User: The target is the arsenate reductase ArsC from Methanomicrobium: MPEKKKILFVCNHNAGRSKMAAAILNARYGDRYEGFSAGVNPAASVNETPIAVLKVIGIDISDEKTRNVRDYKDEYFDVAVITCSCSDDVKKSINAKFVIDQRFADPYLFSGPKEEVTAGFRKVRDAISDWVDGQFGIMKF

The starting binder is a nanobody, numbered sequentially along its chain: QVQLQESGGGLVQPGGSLRLSCAASGTISPIFVMGWYRQAPGKERELVASINIFGEADYAESVEGRFTISRDNVKNTLYLQMNSLKPEDTAMYYCRDEGTKSWGQGTQVTVSS

Structure prediction before any mutation:
Amino acid sequence: MPEKKKILFVCNHNAGRSKMAAAILNARYGDRYEGFSAGVNPAASVNETPIAVLKVIGIDISDEKTRNVRDYKDEYFDVAVITCSCSDDVKKSINAKFVIDQRFADPYLFSGPKEEVTAGFRKVRDAISDWVDGQFGIMKF
Amino acid sequence: QVQLQESGGGLVQPGGSLRLSCAASGTISPIFVMGWYRQAPGKERELVASINIFGEADYAESVEGRFTISRDNVKNTLYLQMNSLKPEDTAMYYCRDEGTKSWGQGTQVTVSS
Repeated sequence: MPEKKKILFVCNHNAGRSKMAAAILNARYGDRYEGFSAGVNPAASVNETPIAVLKVIGIDISDEKTRNVRDYKDEYFDVAVITCSCSDDVKKSINAKFVIDQRFADPYLFSGPKEEVTAGFRKVRDAISDWVDGQFGIMKF
Repeated sequence: QVQLQESGGGLVQPGGSLRLSCAASGTISPIFVMGWYRQAPGKERELVASINIFGEADYAESVEGRFTISRDNVKNTLYLQMNSLKPEDTAMYYCRDEGTKSWGQGTQVTVSS
């Protein structure tokens, strides 16, 4: 069997954008791809809001842990997708054949009532979902 | 924002060949998936071929064996080699960055005797 392509998603905290992207990739395209995620400055844990918004679309990340980009220093990736404004030093530290910049809004910048924060996470989730489907879901006609 | 510019269209006889190019600018990283689409008068725009960053390509049945999609990741340029052209291939051809959903302006291909 051909080996799956390894895709690393990177954001700052690994509790939002990169975690959601890897989860969506694995859930929908895991037959061809293996998704990984990491943060430059990882949060202590994945919060309830990203867990909740992914559960609505049938994806469970409640047991996921945050990881530092440095945890993958000895791992090879076919593609690294940088979803944050990361420094060139961070990009160079990743062992990937291709490094792609694809920014998404930082969902942790939403504040206010719980419903507004949740709506912000849903918008970022949907943008990521559309991008992942468009990039990895291109199929025969 | 990524900017896409197609070129290489023109008038050609049936059985002839054309090579389309699409130059991408406004990005420093390679585009993961790119595609060629076409739109004939009175018809909807349709996907003709797609290619990912690994060089894996897929084709509409109507063009498979005659068209070849390719890309240059260094130049960030997409190509479509069109051989054995038929009048049915007459259309405006567009390139697309599938990640940003950005379109080029299009280049006309006309196959006519």

Where do they meet?

Advisor: The site spans the target's strand residues K5, V79 and F98 to D101, the helix from W131 to F136, and the tail from I138 to F141. The binder's S29, F32, I53 and F54 lie on the strands, F32 and V33 meet the helix, and L47, D58, A60 and E98 meet the tail. All structures and outcomes here are model predictions, not measurements, and real binding may differ.

User: Each round makes substitutions in the best binder so far, the parent. What does F54V+D58E+Y59F+G99E do?

Advisor: Predicted binding is greatly reduced, and the model cannot place the variant reliably. In the parent, F54 covers the target's K5, D78, V79 and F98, while D58 hydrogen-bonds to the K140 backbone. Valine may be too small for that patch, but any of the substitutions could contribute.

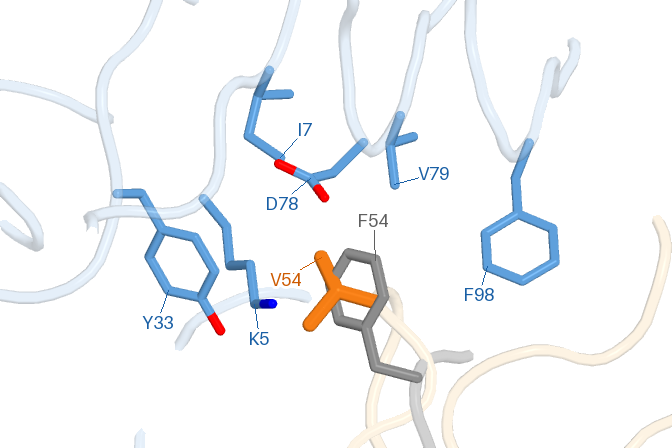
F54V near the target's K5, V79 and F98, with the old side chain gray, the new one orange and target residues blue. The close-ups each come from a single predicted structure, whose polar contacts are dashed; only those that persist from model to model count as bonds in the text.

User: And S29A+F32Q+I53D+D58K?

Advisor: This is predicted to be severely damaging, with no dependable binding position. The binder's F32 and I53 share the target's I100, and S29 bonds to the D101 backbone. Putting polar groups on that hydrophobic surface while removing the serine hydroxyl is plausibly costly.

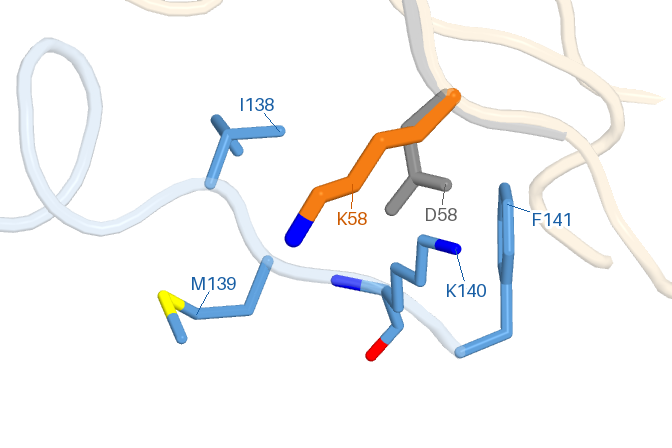
D58K, laid onto the parent's pose, beside the target's I138 to F141.

User: What about V33H+I53S+E98T+G99D?

Advisor: It is far less likely to bind, by the model, which settles on no clear complex. The parent's V33, I53 and E98 rest against the target's Q135, F98 with I100, and I138, respectively. Shrinking I53 to serine may leave a hydrophobic gap, though its effect is not isolated.

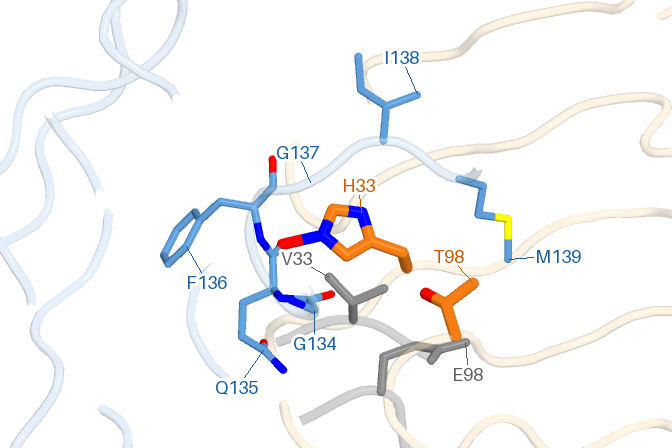
V33H and E98T near the target's Q135 and I138.

User: What happens with E98Y alone?

Advisor: The substitution is predicted to be tolerated. This CDR3 residue trades packing on the target's I138 for a hydrogen bond from its own backbone to Q135. Glutamate seems dispensable here, but without a gain the parent stays.

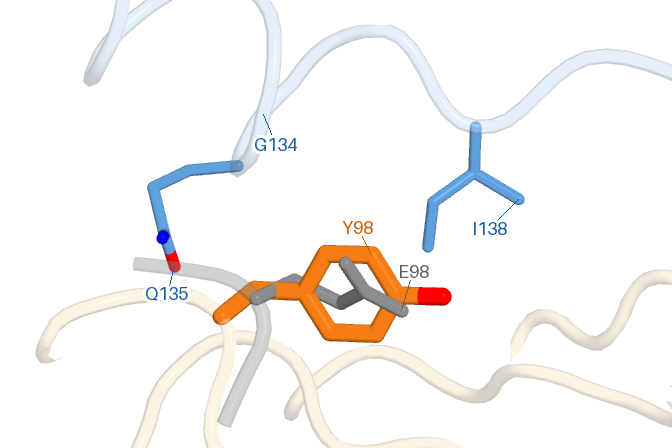
E98Y beside the target's G134, Q135 and I138.

User: How does N52R+E56Q+G99L fare?

Advisor: Predicted binding is sharply reduced, and no trustworthy arrangement emerges. The binder's N52 only grazes the target's Y33, G99 skims W131 and Q135, and E56 has no stable partner. Larger side chains might crowd the interface, but these sparse contacts do not explain the loss.

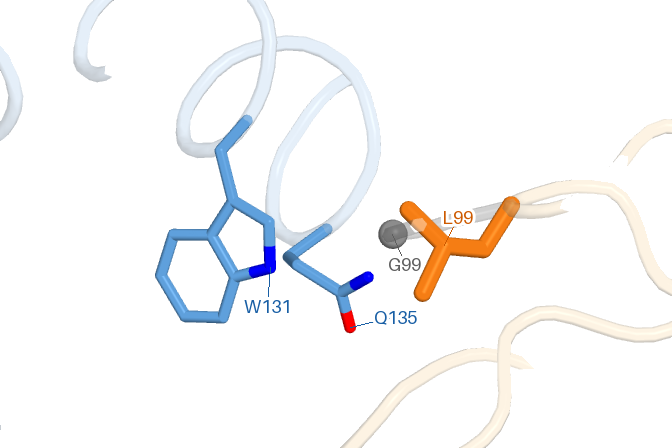
G99L next to the target's W131 and Q135.

User: And V33W+I53L+E56D+G99M?

Advisor: This variant is less likely to bind, by the model. W33 reaches the target's M139 and bonds to the Q135 backbone, M99 leans on Q135, and D56 stays clear. However, L53 no longer meets I100, and the binder's F32 loses V79. Added bulk at the helix may loosen the fit on the strands.

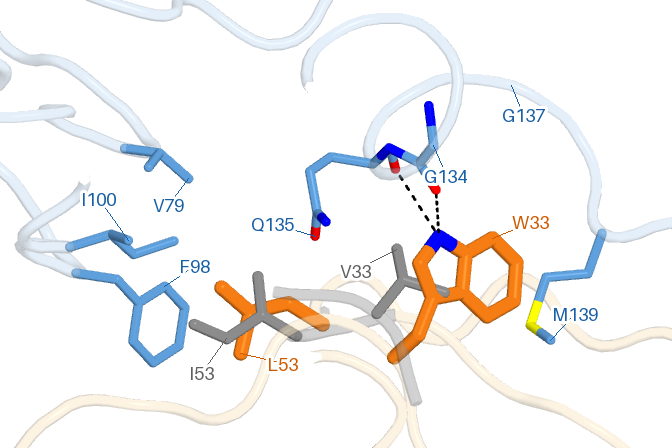
V33W and I53L among the target's F98, I100, Q135 and M139.

User: What does G99S do?

Advisor: Predicted binding is essentially unchanged. Where glycine only brushes the target's W131 and Q135, serine hydrogen-bonds to both, and the binder's N73 picks up the target's F98. The new bonds may merely replace bonds to water, and the parent is kept.

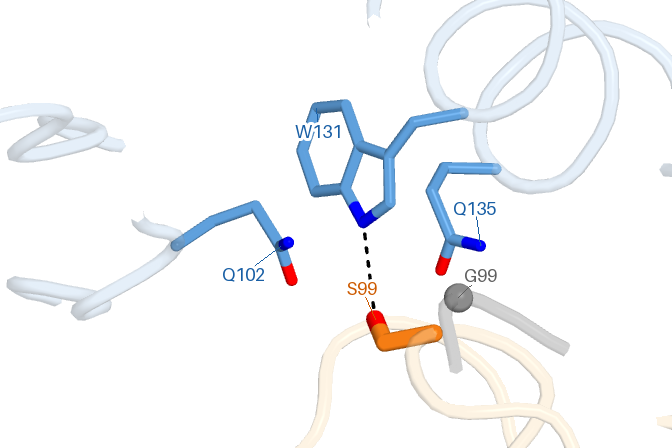
G99S beside the target's Q102, W131 and Q135.

User: What about F32Y+F54M+D58S?

Advisor: The combination is predicted to be highly damaging, leaving the placement uncertain. The parent's F32 sits among the target's V79, I100, Q135 and F136, where an added hydroxyl could be hard to bury. Position 54 also loses its ring, and serine may not reach the K140 backbone as D58 does.

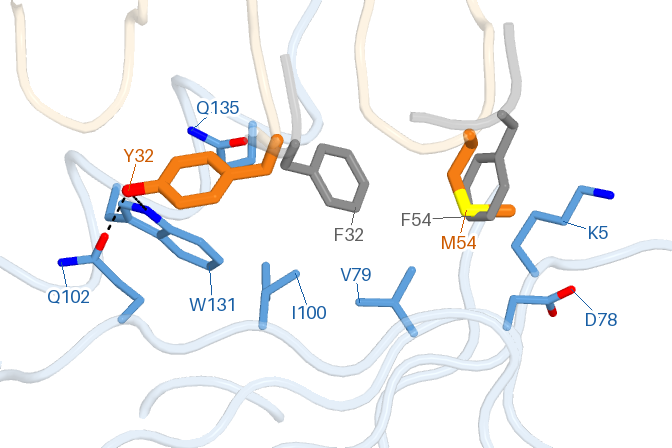
F32Y and F54M near the target's K5, V79, I100 and Q135.

User: And Y59N?

Advisor: It is about as likely to bind as the parent, by the model. Either residue makes only glancing contact with the target's F141, which suggests the ring contributes little. The binder's N73 again meets the target's F98, but the substitution is not adopted.

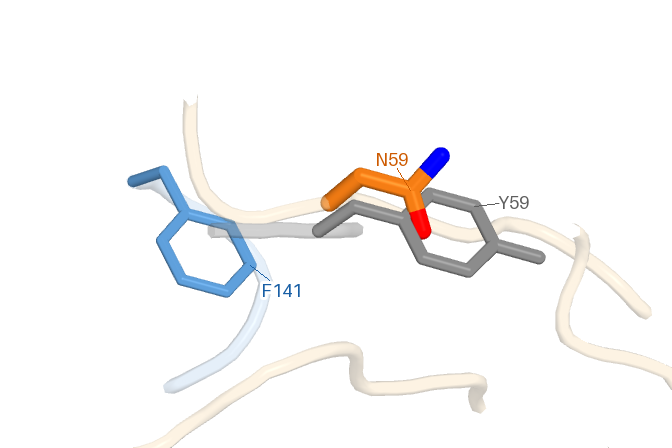
Y59N near the target's F141.

User: What does S50R do?

Advisor: Predicted binding is improved, and this becomes the parent. Serine in CDR2 hardly reaches the target's I138, whereas arginine lies against both I138 and M139. Its long aliphatic stem probably fills space along the hydrophobic tail. The binder's D58 also gains M139, and N73 meets the target's F98.

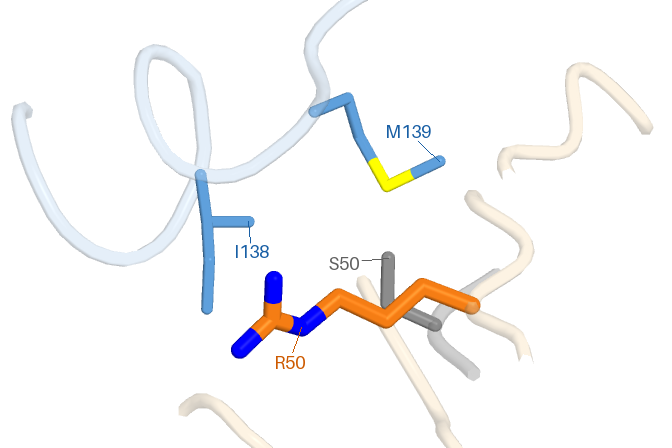
S50R beside the target's I138 and M139.

User: On that parent, how does I28Y+F32A+F54W fare?

Advisor: It is much less likely to bind, by the model. A32 keeps the target's Q135 but gives up I100 and F136. W54 adds the target's Y33, while Y28 stays out of contact. New hydrogen bonds form to Q135, but D58 loses its bond to K140. The polar gains apparently cannot make up for the losses, including hydrophobic packing at position 32.

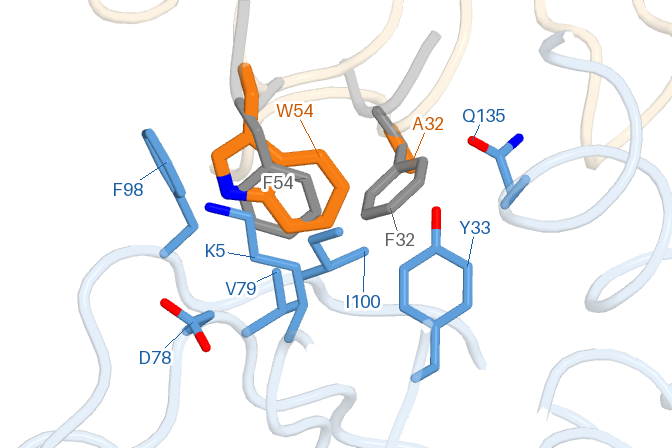
F54W and F32A near the target's K5, Y33, V79, I100 and Q135.

User: And I53L+D58N+G99A?

Advisor: These are predicted to be tolerated, so the parent stands. L53 touches the target's F98 and adds I100, while A99 remains marginal. N58 keeps the M139 contact and the K140 backbone bond, suggesting that the negative charge is unnecessary.

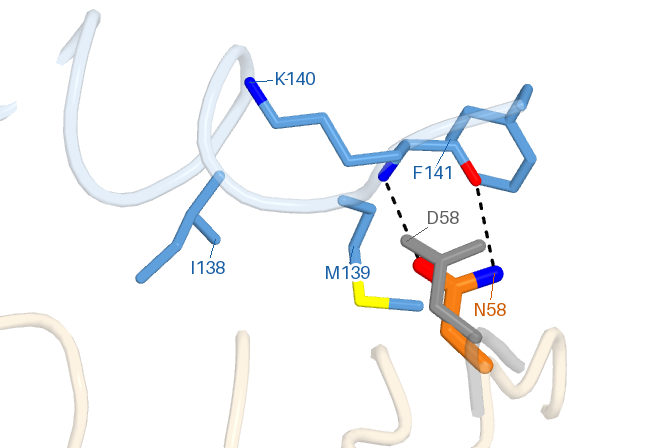
D58N alongside the target's I138 to F141.

User: What about S29N?

Advisor: Predicted binding is reduced. In this parent, serine rests on the target's I100, and asparagine exchanges that contact for a hydrogen bond to D101. In these surroundings the bond seems a poor replacement for the packing.

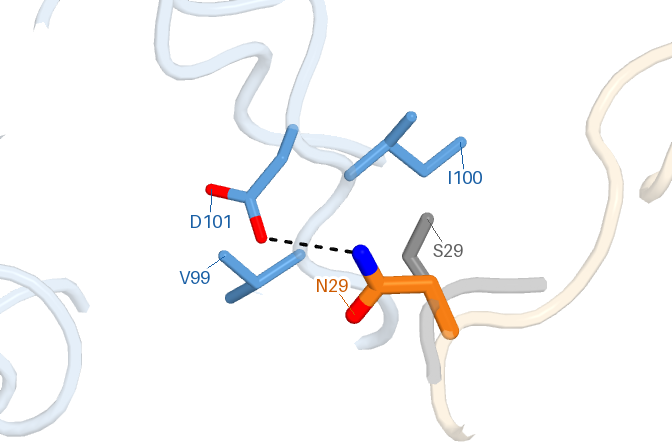
S29N beside the target's V99, I100 and D101.

User: How does V33E+R50W+A57I+G99Y do?

Advisor: The set is predicted to be very damaging, and no convincing complex forms. It puts a charge where V33 meets the target's Q135 and I138, and a rigid ring where R50 follows I138 and M139. It also enlarges two peripheral residues, so the cause is unresolved.

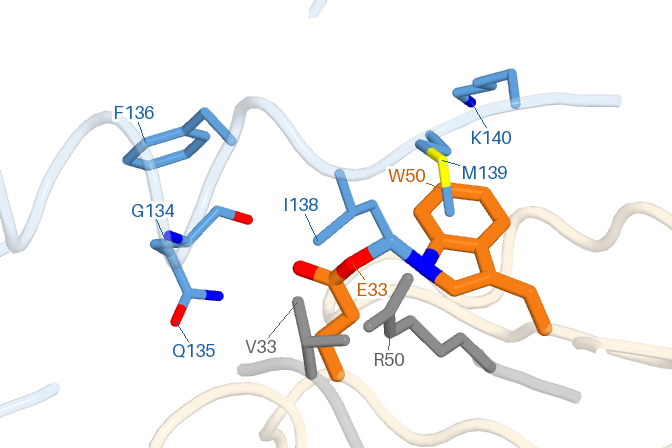
V33E and R50W near the target's Q135, I138 and M139.

User: And R50K+N52S+F54Y?

Advisor: Predicted binding is heavily reduced, again without a reliable placement. Lysine may not reproduce arginine's fit on the target's I138 and M139, and tyrosine adds a hydroxyl near K5, D78 and V79. N52 has only faint contacts to lose. Even conservative substitutions can be costly together.

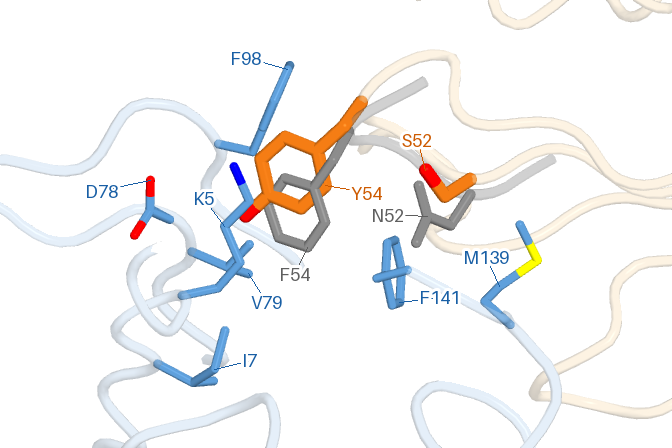
F54Y and N52S near the target's K5, V79, M139 and F141.

User: What does F32L do?

Advisor: It is predicted to be tolerated, and the parent is retained. Leucine keeps the target's I100 and Q135, loses F136, and gains V79 and W131. This spot seems to need hydrophobic bulk more than an aromatic ring.

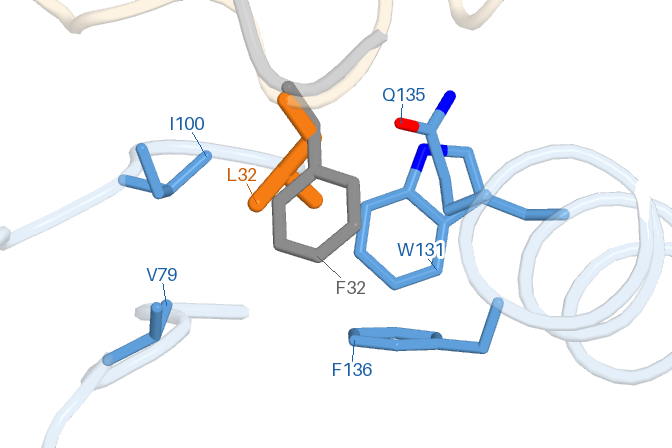
F32L among the target's V79, I100, W131, Q135 and F136.

User: What about S29N+F32I+D58I?

Advisor: This variant is more likely to bind, by the model, and becomes the parent. I32 swaps the target's F136 for W131 while keeping I100 and Q135. I58 gives up the K140 backbone bond but covers M139, K140 and F141, a largely hydrophobic stretch that should suit it. N29 now both packs on I100 and bonds to the D101 backbone, so its effect may depend on its neighbors.

Elsewhere, the binder's R50 bonds to the I138 backbone, N52 meets M139, and F54 reaches the target's Y33. No single substitution can claim the gain.

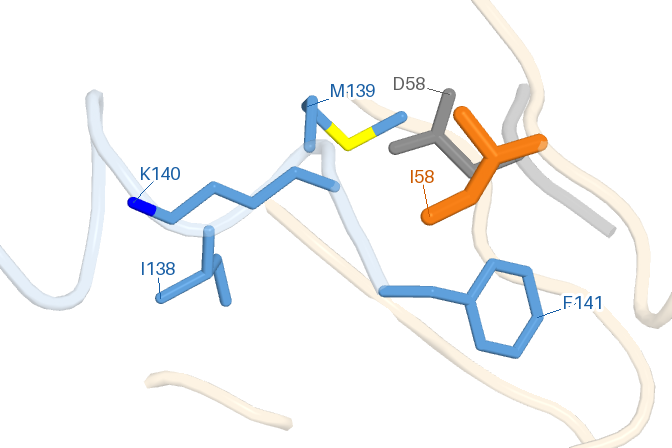
D58I alongside the target's I138, M139, K140 and F141.

User: And I28T+M34F+E56D+D97V?

Advisor: The combination is predicted to be advantageous and is carried forward. Binder positions 28, 34 and 97 have no lasting target contact before or after. Position 56 loses a salt bridge to the target's R32 and just grazes M139, while the backbone of the binder's E98 gains a bond to Q135. The contacts do not readily explain the gain, which might come from better support of the loops.

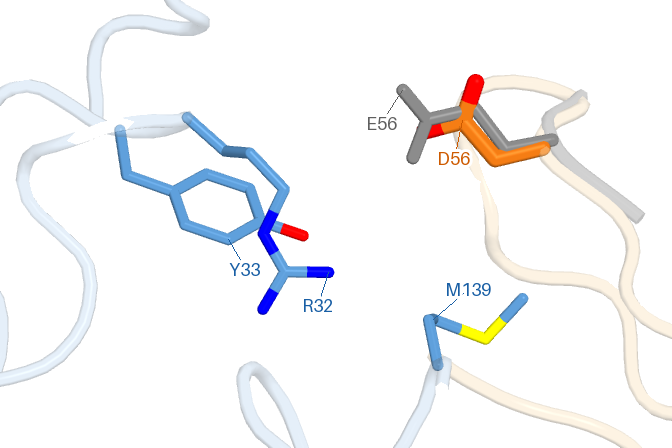
E56D near the target's R32, Y33 and M139.

User: Which design is best overall?

Advisor: The one carrying I28T+S29N+F32I+M34F+S50R+E56D+D58I+D97V is far more likely to bind than the start, by the model, and its interface is predicted with confidence.

Its sequence is: QVQLQESGGGLVQPGGSLRLSCAASGTTNPIIVFGWYRQAPGKERELVARINIFGDAIYAESVEGRFTISRDNVKNTLYLQMNSLKPEDTAMYYCRVEGTKSWGQGTQVTVSS

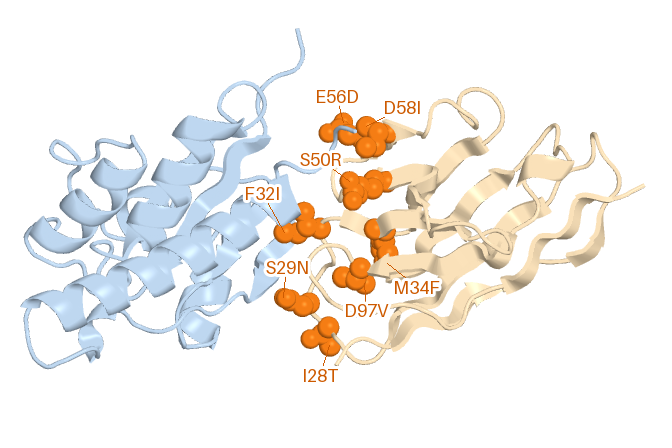
The whole final complex, with the target pale blue, the binder pale orange and side chains that differ from the start as orange spheres.

User: What does this target want from a binder?

Advisor: The predictions favor hydrophobic coverage of the strands, helix and tail, supported by hydrogen bonds to the target's backbone. Binder position 32 suits phenylalanine, leucine or isoleucine against the target's I100 and Q135. Position 53 suits isoleucine or leucine on the target's F98, with P30 alongside, and position 54 is safest as phenylalanine over K5, Y33 and V79. Position 29 does best when it keeps its packing on I100.

Along the tail, the predictions favor arginine at binder position 50, the only substitution to help on its own. Isoleucine fits at 58, joining the binder's L47 and A60 around the target's F141, and V33 bridges Q135 and I138.

They argue against polar or tiny residues at 32 and 53, replacing F54, and large or charged residues at 33 and 99, although these warnings all come from combined substitutions. They also give little reward for extra hydrogen bonds alone, especially where packing is surrendered to make them.